A phenylalanine on a loop of the plant protein yippee-like At4g27745 marks the site considered here, which combines that loop with a nearby helix. The binder is a nanobody. All structures and binding outcomes below are computed predictions, and none comes from an assay.

Target sequence: MAQAIGPRLYSCCNCRNHVGLHDDIISKAFQGRTGRAFLFSHAMNIVVGPKEDRNLLTGLHTVADISCVDCNEPLGWKYERAYETSQKYKEGKFIFEKAKIVKEDW

Starting nanobody: EVQLVESGGGLVQPGRSLTLSCAASGSISDWYLMGWYRQAPGKQRELVAAIILRLTYYADSVKGRFTISRDNAKNSIYLQMNSLRPEDTALYYCARIAIGGPDETYWGQGTQVTVSS

Computed backbone of the complex, before any changes:
Amino acid sequence: MAQAIGPRLYSCCNCRNHVGLHDDIISKAFQGRTGRAFLFSHAMNIVVGPKEDRNLLTGLHTVADISCVDCNEPLGWKYERAYETSQKYKEGKFIFEKAKIVKEDW
Amino acid sequence: EVQLVESGGGLVQPGRSLTLSCAASGSISDWYLMGWYRQAPGKQRELVAAIILRLTYYADSVKGRFTISRDNAKNSIYLQMNSLRPEDTALYYCARIAIGGPDETYWGQGTQVTVSS
């Protein structure tokens, strides 16, 4: 029986360090290289890598890969800038690939 | 696939209000980025307002006057347009806006809004 007391956490798939909150999910409709990806408004216990410009199907973006602070497992990326107006809601937000995170006891 | 049908356009006097509606035949749950675009004669189509979950965007020209909203029970989005001005005259389109990967933008056929004395 899952206990829903307190925040619903996602953890790094490799070391189980806490990286995000379910309540911070903006959308589960994203796609990454390994399958489904979730857009989060906040992330914790992550390291933001170098900024890179990438031409995505939704236009030019500046992104930075993110990894677990404890174990360096690649987890997804941060949107630093979106150049298309329709995509600017992503700025400052984080993608976690679904395969890289696990629900923590819920 | 998603089909989008706009309604609520019309001819109104400056300073009046209109509510645009967009009904969808496929999912437009909170996970999807939904928006309203407009295109005036001789101009490029521009994003007016967008919504995903609780996050909203408004073009500078409409901030404080227009409000986008979503009703998941009716699988619909709305654009409340207050204090209308002649420069708001345009064909208004509902869209489910591509968010990434192989996703595509889906467009409605448009509803005309004309603001004139």
């Amino acid at each position: 029986m899952a206990q829903a007391i307190g925040p619903r956490l996602y953890s790094c798939c490799n070391c189980r360090n806490h990286v995000g909150l379910h309540d911070d999910i903006i959308s589960k409709a994203f796609q990454g290289r390994t399958g489904r990806a979730f857009l989060f408004s906040h992330a914790m216990n992550i390291v933001v890598g170098p900024k890179e410009d990438r031409n995505l199907l939704t236009g030019l973006h500046t992104v930075a890969d993110i990894s677990c602070v404890d174990c360096n497992e690649p987890l997804g990326w941060k949107y630093e800038r979106a150049y298309e107006t329709s995509q600017k809601y992503k700025e400052g937000k984080f993608i976690f690939e679904k395969a890289k995170i696990v629900k923590e006891d819920w | 696939e998603v089909q989008l049908v706009e309604s609520g356009g019309g001819l109104v006097q400056p300073g009046r209000s209109l509510t645009l509606s967009c009904a969808a035949s496929g999912s437009i749950s909170d996970w999807y980025l939904m928006g309203w675009y407009r295109q005036a004669p001789g101009k490029q189509r521009e994003l007016v307002a967008a919504i995903i979950l609780r996050l909203t965007y408004y073009a500078d020209s409409v901030k404080g006057r227009f409000t986008i909203s979503r009703d998941n029970a009716k699988n619909s989005i709305y654009l409340q347009m207050n204090s209308l001005r002649p420069e708001d005259t345009a064909l208004y389109y509902c869209a489910r806006i591509a968010i990434g990967g192989p996703d595509e933008t889906y467009w409605g056929q448009g509803t005309q809004v004309t603001v004139s004395s």

Numbering runs sequentially along each chain, without an antibody scheme. The nanobody's binding loops, CDR1, CDR2 and CDR3, cover the target loop from Ile25 to Gln31, including Phe30. With framework residue Leu47, they also meet the target helix from Thr85 to Lys90. Each variant is built from and compared with the parent, the best design so far. All edits are in the binder.

The first variant combines p.Trp31Gly and p.Tyr32Val in CDR1. Trp31 lies along target residues Ile25 to Lys28, with a backbone hydrogen bond to Ser27, while Tyr32 rests on target Ala29. The predicted effect is that binding gets weaker. No reliable bound structure emerges, but losing both aromatic rings plausibly removes packing against the loop.

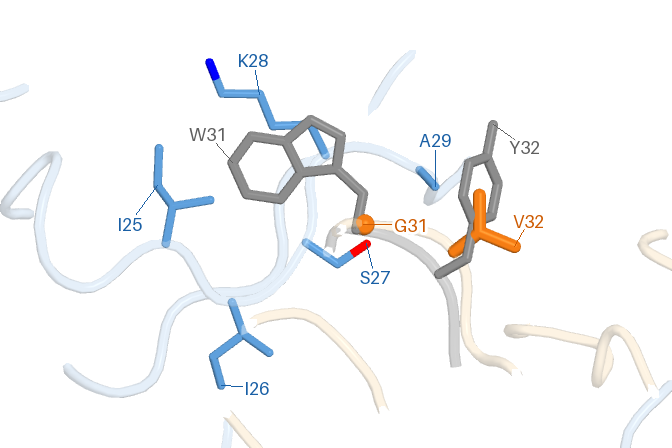
The edits p.Trp31Gly and p.Tyr32Val beside target Ile25 to Ala29, with old side chains gray, new ones orange and target residues blue. The close-ups each come from a single predicted structure, whose polar contacts are dashed; the description keeps to bonds found in a majority of the models.

The edits p.Leu33Ile and p.Leu55Phe replace a CDR1 leucine touching target Tyr89 and a CDR2 leucine touching target Ile26. This variant is predicted to be a much weaker binder than the parent. Its contacts are uncertain. Both replacements remain hydrophobic, which suggests that shape matters at one or both positions.

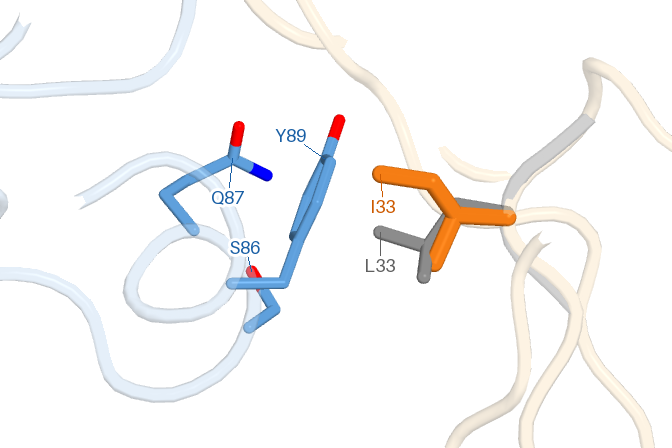
The edit p.Leu33Ile, overlaid on the parent's pose, near target Ser86, Gln87 and Tyr89.

The pair p.Tyr32Leu and p.Leu33Ser alters neighbours that contact target Ala29 and Tyr89, respectively. With these edits, the binder is expected to bind far less tightly. It cannot be placed reliably, though a small polar serine would probably cover the target's tyrosine ring poorly.

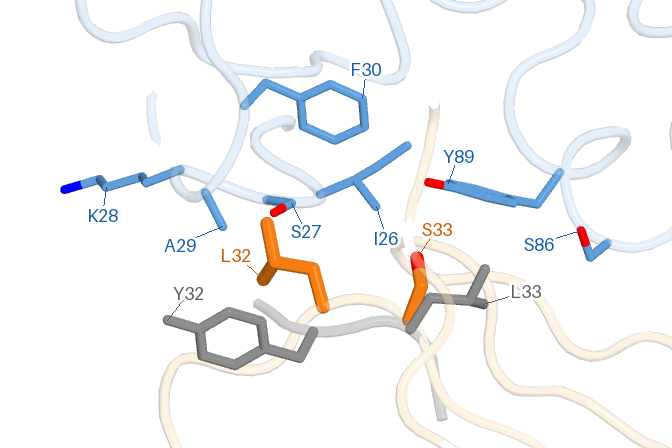
The edits p.Tyr32Leu and p.Leu33Ser, overlaid on the parent's pose, near target Ala29 and Tyr89.

Next, p.Leu33Val shortens the side chain against target Tyr89, and p.Ala98Arg enlarges a CDR3 residue whose backbone bonds to target Gln87. The change decreases the binder's predicted affinity. Without a dependable structure, lost packing and crowding by arginine are both possible explanations.

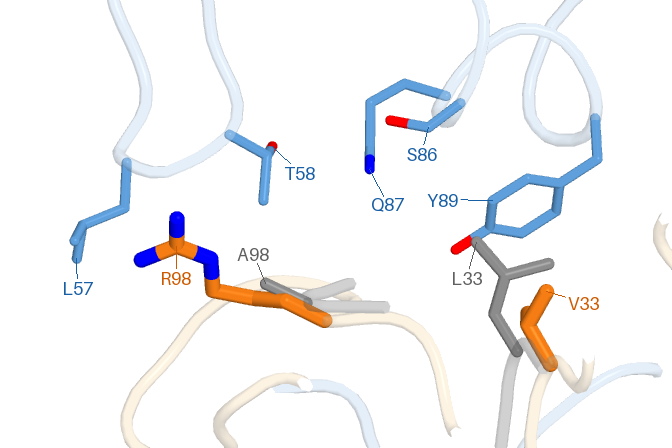
The edits p.Ala98Arg and p.Leu33Val among target Thr58, Gln87 and Tyr89.

In CDR3, p.Ile99Trp accompanies p.Gly100Glu. Ile99 sits against target Ala29 and Phe30 and makes a backbone hydrogen bond to Lys90, while Gly100 only grazes target Thr58. Modelled binding is impaired. The new contacts are unresolved, but the added bulk or charge may be hard to accommodate.

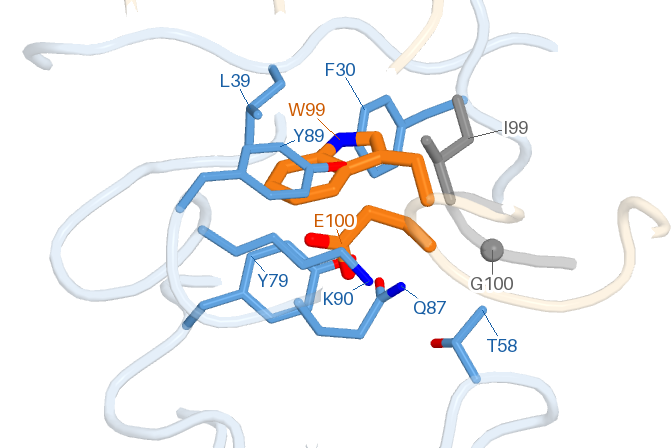
The edits p.Ile99Trp and p.Gly100Glu, overlaid on the parent's pose, near target Phe30, Thr58 and Lys90.

Another variant joins p.Leu53Gly, which removes a CDR2 side chain resting on target Ile26, with p.Ile99Thr, beside target Ala29 and Phe30. Predicted binding is higher, and this variant becomes the parent. Gly53 makes no lasting contact. Thr99 keeps the Phe30 packing and the backbone bond to target Lys90, and adds a hydrogen bond to the backbone of Ala29. Threonine is branched like isoleucine but carries a hydroxyl, which may suit an exposed loop backbone. Glycine might instead help by relaxing CDR2, so neither edit can take the credit alone.

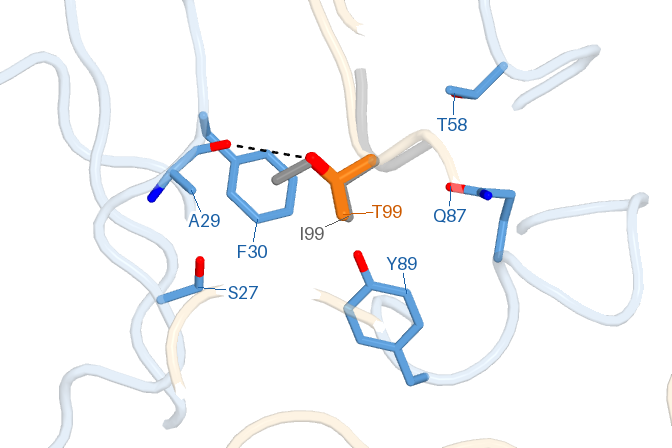
The edit p.Ile99Thr beside target Ala29 and Phe30.

The edits p.Ile97Val and p.Thr99Ser each remove a carbon. Ile97 brushes target Ser86 and Gln87, and Thr99 engages target Ala29, Phe30 and Lys90. The predicted effect is weaker binding. No trustworthy placement results, but since serine retains a hydroxyl, that group alone seems insufficient when both side chains shrink.

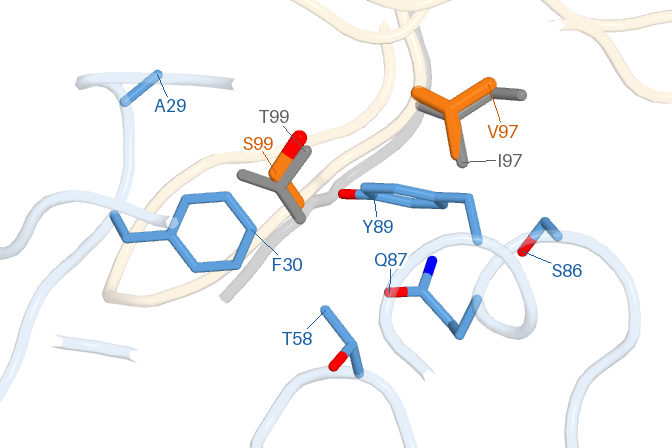
The edits p.Thr99Ser and p.Ile97Val near target Ala29, Phe30, Ser86 and Gln87.

In CDR1, p.Asp30Val alters a residue that lightly touches target Ile26, and p.Trp31Ile replaces the ring lying along target Ile25 to Lys28. This variant is predicted to be a much weaker binder than the parent. Its bound geometry is unclear. Adjacent side chains that branch close to the backbone may distort CDR1.

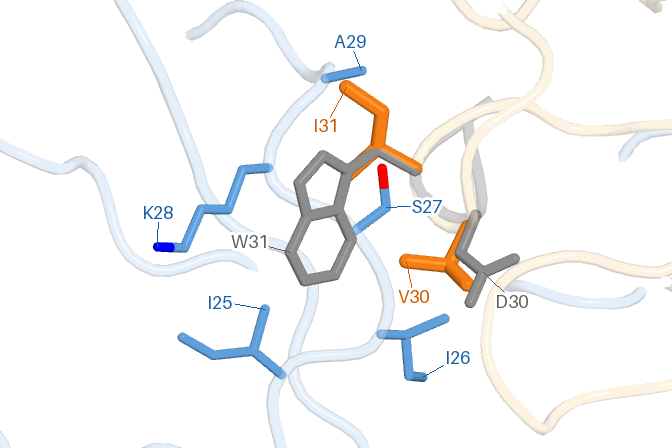
The edits p.Trp31Ile and p.Asp30Val along target Ile25 to Ala29.

The single edit p.Trp31Tyr puts a different aromatic ring at the position spanning target Ile25 to Lys28. The binder is expected to bind far less tightly. No reliable contacts explain the loss, but the result suggests that an aromatic ring is not in itself what this position needs.

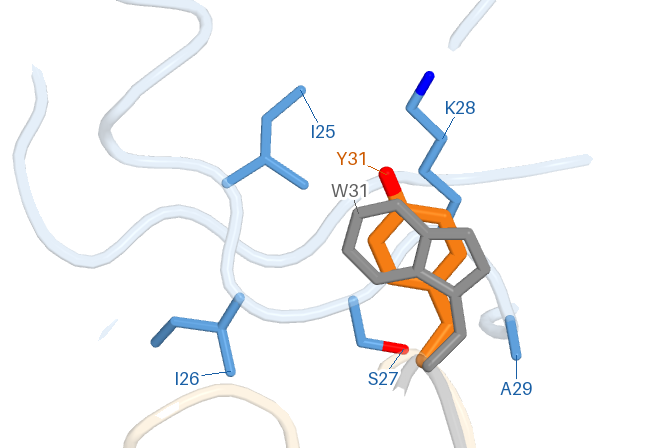
The edit p.Trp31Tyr along target Ile25 to Ala29.

The edit p.Gly100Asn adds an amide side chain to the CDR3 residue that skims target Thr58. This change greatly increases predicted affinity and is carried forward. Asn100 lies against target Phe30 and hydrogen-bonds to the backbone of Gln31. Binder Thr99 gains a backbone bond to target Thr58, while binder Pro102 loses its contact with target Gln31. The gain belongs to this one edit, probably because a compact, neutral amide can both cover the ring and pair with the loop backbone.

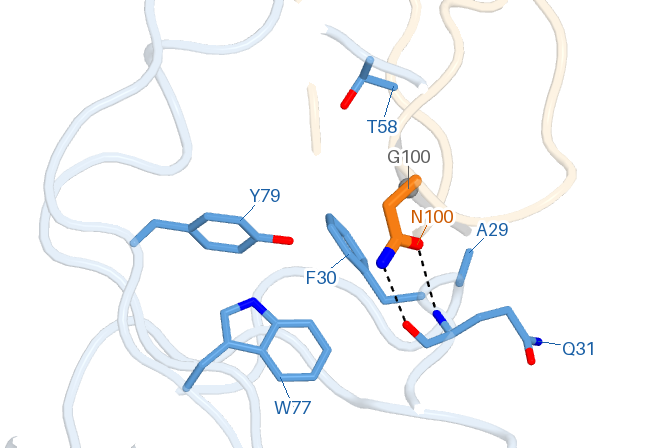
The edit p.Gly100Asn near target Phe30, Gln31 and Thr58.

Next come p.Trp31Asp and p.Thr99Ile. Trp31 still covers target Ile25 to Lys28, while Thr99 now touches target Phe30 and makes backbone bonds to Thr58 and Lys90. Modelled binding is improved, and both edits enter the parent. Asp31 keeps the backbone bond to target Ser27, contacts Ser27 and Lys28, and adds a hydrogen bond to the Lys28 backbone. Ile99 rests on target Ala29 and Phe30, keeping the Lys90 bond but losing that to Thr58. Binder Arg54 also gains a hydrogen bond to target Ser41. Well-placed polar contacts may compensate for tryptophan's broad surface, although the contributions of the two edits cannot be separated.

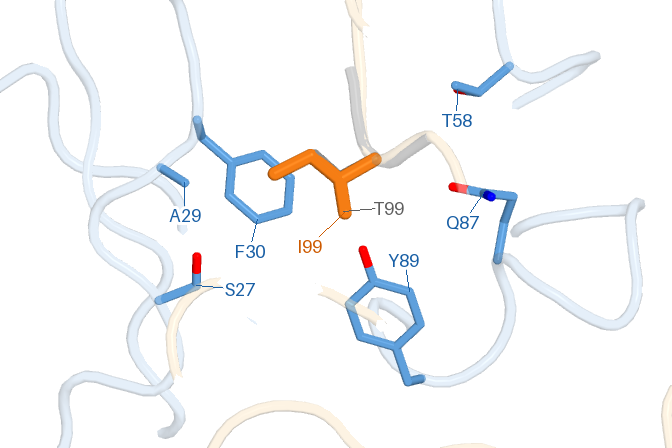
The edit p.Thr99Ile near target Ala29, Phe30 and Thr58.

The pair p.Leu33Val and p.Ile99Ser shrinks the leucine against target Tyr89 and the isoleucine against target Ala29 and Phe30. Predicted binding is much lower. The complex is poorly defined, but reduced hydrophobic cover over both target rings is a reasonable inference.

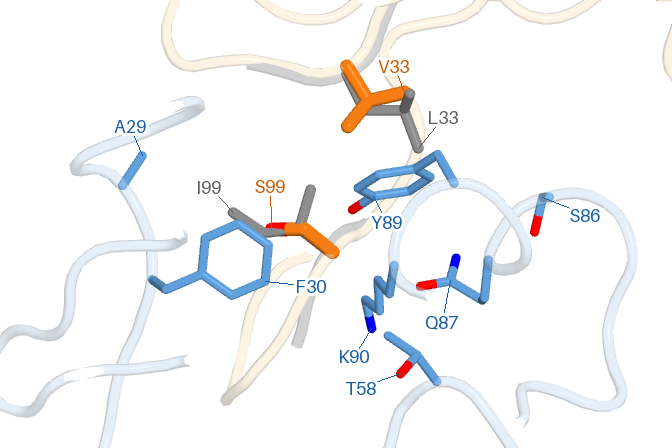
The edits p.Ile99Ser and p.Leu33Val near target Ala29, Phe30 and Tyr89.

In CDR2, p.Arg54Tyr replaces the arginine bonded to target Ser41. The expected effect is that binding gets neither appreciably stronger nor weaker, so the parent keeps arginine. Tyr54 retains the Ser41 bond, lies along target Asp24 to Ile26 and bonds to the Asp24 backbone, while binder Ile97 settles against target Ser86. The contacts do not explain why these additions bring no clear benefit.

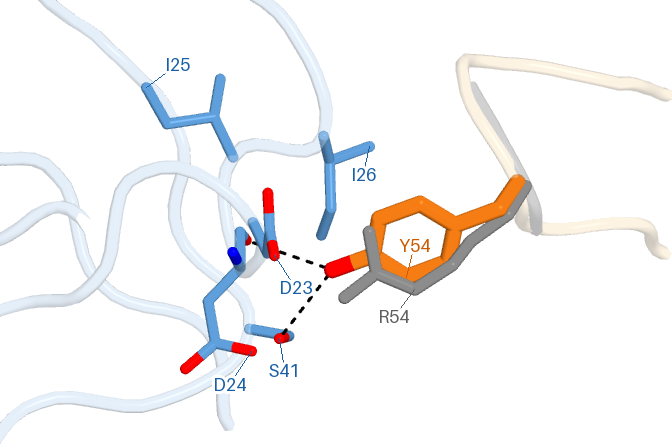
The edit p.Arg54Tyr beside target Asp24, Ile25, Ile26 and Ser41.

The edits p.Tyr32Leu and p.Asn100Tyr replace the ring on target Ala29 and the amide engaging target Phe30 and Gln31. This variant is predicted to be a much weaker binder than the parent. Its contacts cannot be assigned. Tyrosine may be too large to reproduce asparagine's hydrogen bond, and the leucine may also contribute.

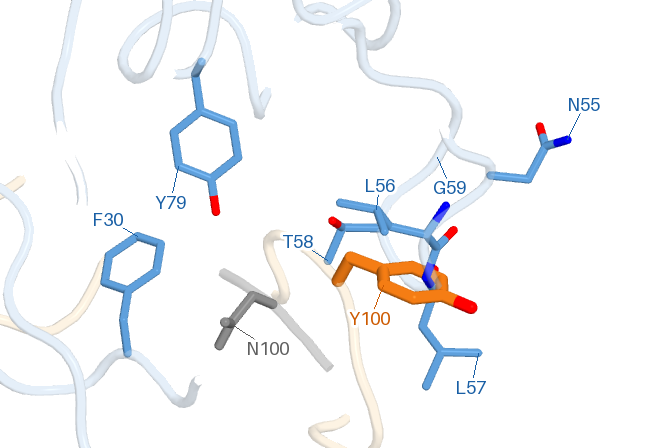
The edit p.Asn100Tyr, overlaid on the parent's pose, near target Phe30, Thr58 and Tyr79.

In CDR3, p.Ile99Met changes the residue against target Ala29 and Phe30, and p.Gly101Phe changes one that scarcely reaches target Leu57. The binder is expected to bind far less tightly. No firm structure is available, but flexible methionine may fit less snugly, or the loop may need glycine at position 101.

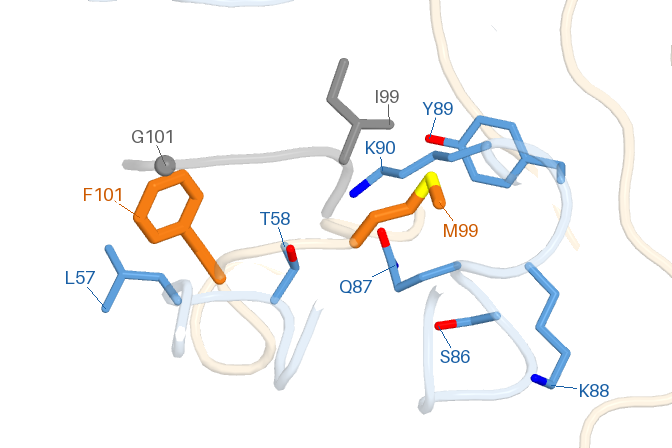
The edits p.Ile99Met and p.Gly101Phe, overlaid on the parent's pose, near target Leu57, Thr58 and Lys90.

The combination of p.Leu33Val and p.Arg54Asp alters the partners of target Tyr89 and Ser41. It sharply decreases predicted affinity. The binding geometry is uncertain. Valine may fall short of Tyr89, and the new aspartate could be repelled by target Asp23 and Asp24.

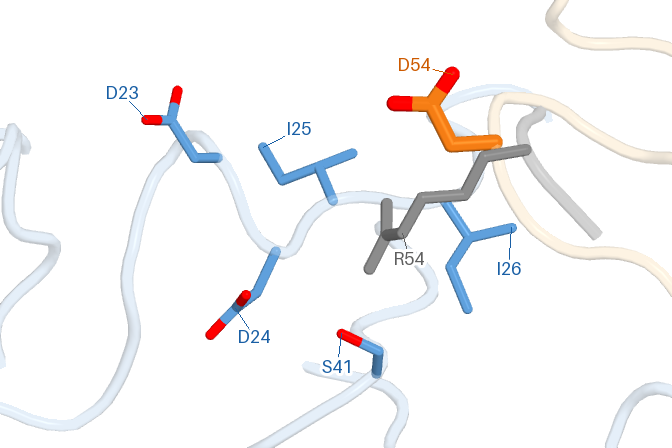
The edit p.Arg54Asp near target Asp23, Asp24 and Ser41.

The best design of the series differs from the start by p.Trp31Asp, p.Leu53Gly and p.Gly100Asn, with position 99 back at isoleucine. It is predicted to bind far better than the start, and its interface is modelled with confidence.

Best design: EVQLVESGGGLVQPGRSLTLSCAASGSISDDYLMGWYRQAPGKQRELVAAIIGRLTYYADSVKGRFTISRDNAKNSIYLQMNSLRPEDTALYYCARIAINGPDETYWGQGTQVTVSS

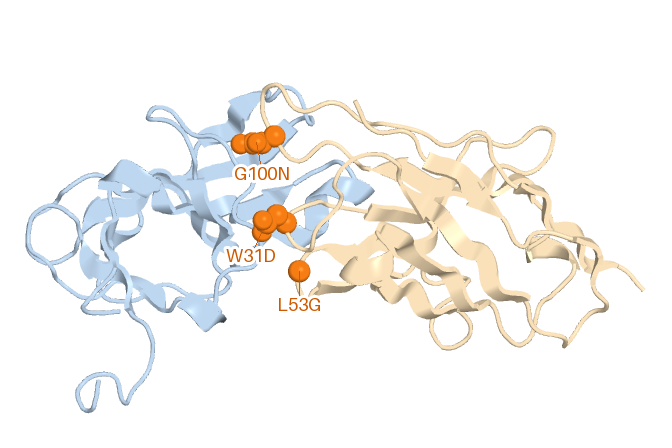
The whole final complex, with the target pale blue, the binder pale orange and side chains that differ from the start as orange spheres.

For this target, the predictions favor a binder that hydrogen-bonds to the loop backbone while covering the nearby hydrophobic side chains. The clearest preference is asparagine at binder position 100, against target Phe30 and Gln31. Position 99 appears to suit a branched isoleucine or threonine, and the backbones of binder residues 98 and 99 hold target Gln87 and Lys90. Binder position 31 accommodates aspartate or tryptophan along target Ser27 and Lys28, but not tyrosine. Position 54 accepts arginine or tyrosine, each long enough to bond to target Ser41, and position 53 needs no side chain.

Around these, the favored design keeps binder Tyr32 on target Ala29, binder Leu33 and Ile52 on target Tyr89, binder Leu55 on target Ile26, and binder Leu47 and Tyr57 on target Thr85. The predictions argue against replacing Tyr32 or Leu33, putting serine at 99 or aspartate at 54, and adding large side chains across 98 to 101. These cautions rest on paired edits, so the cost of each substitution alone remains uncertain.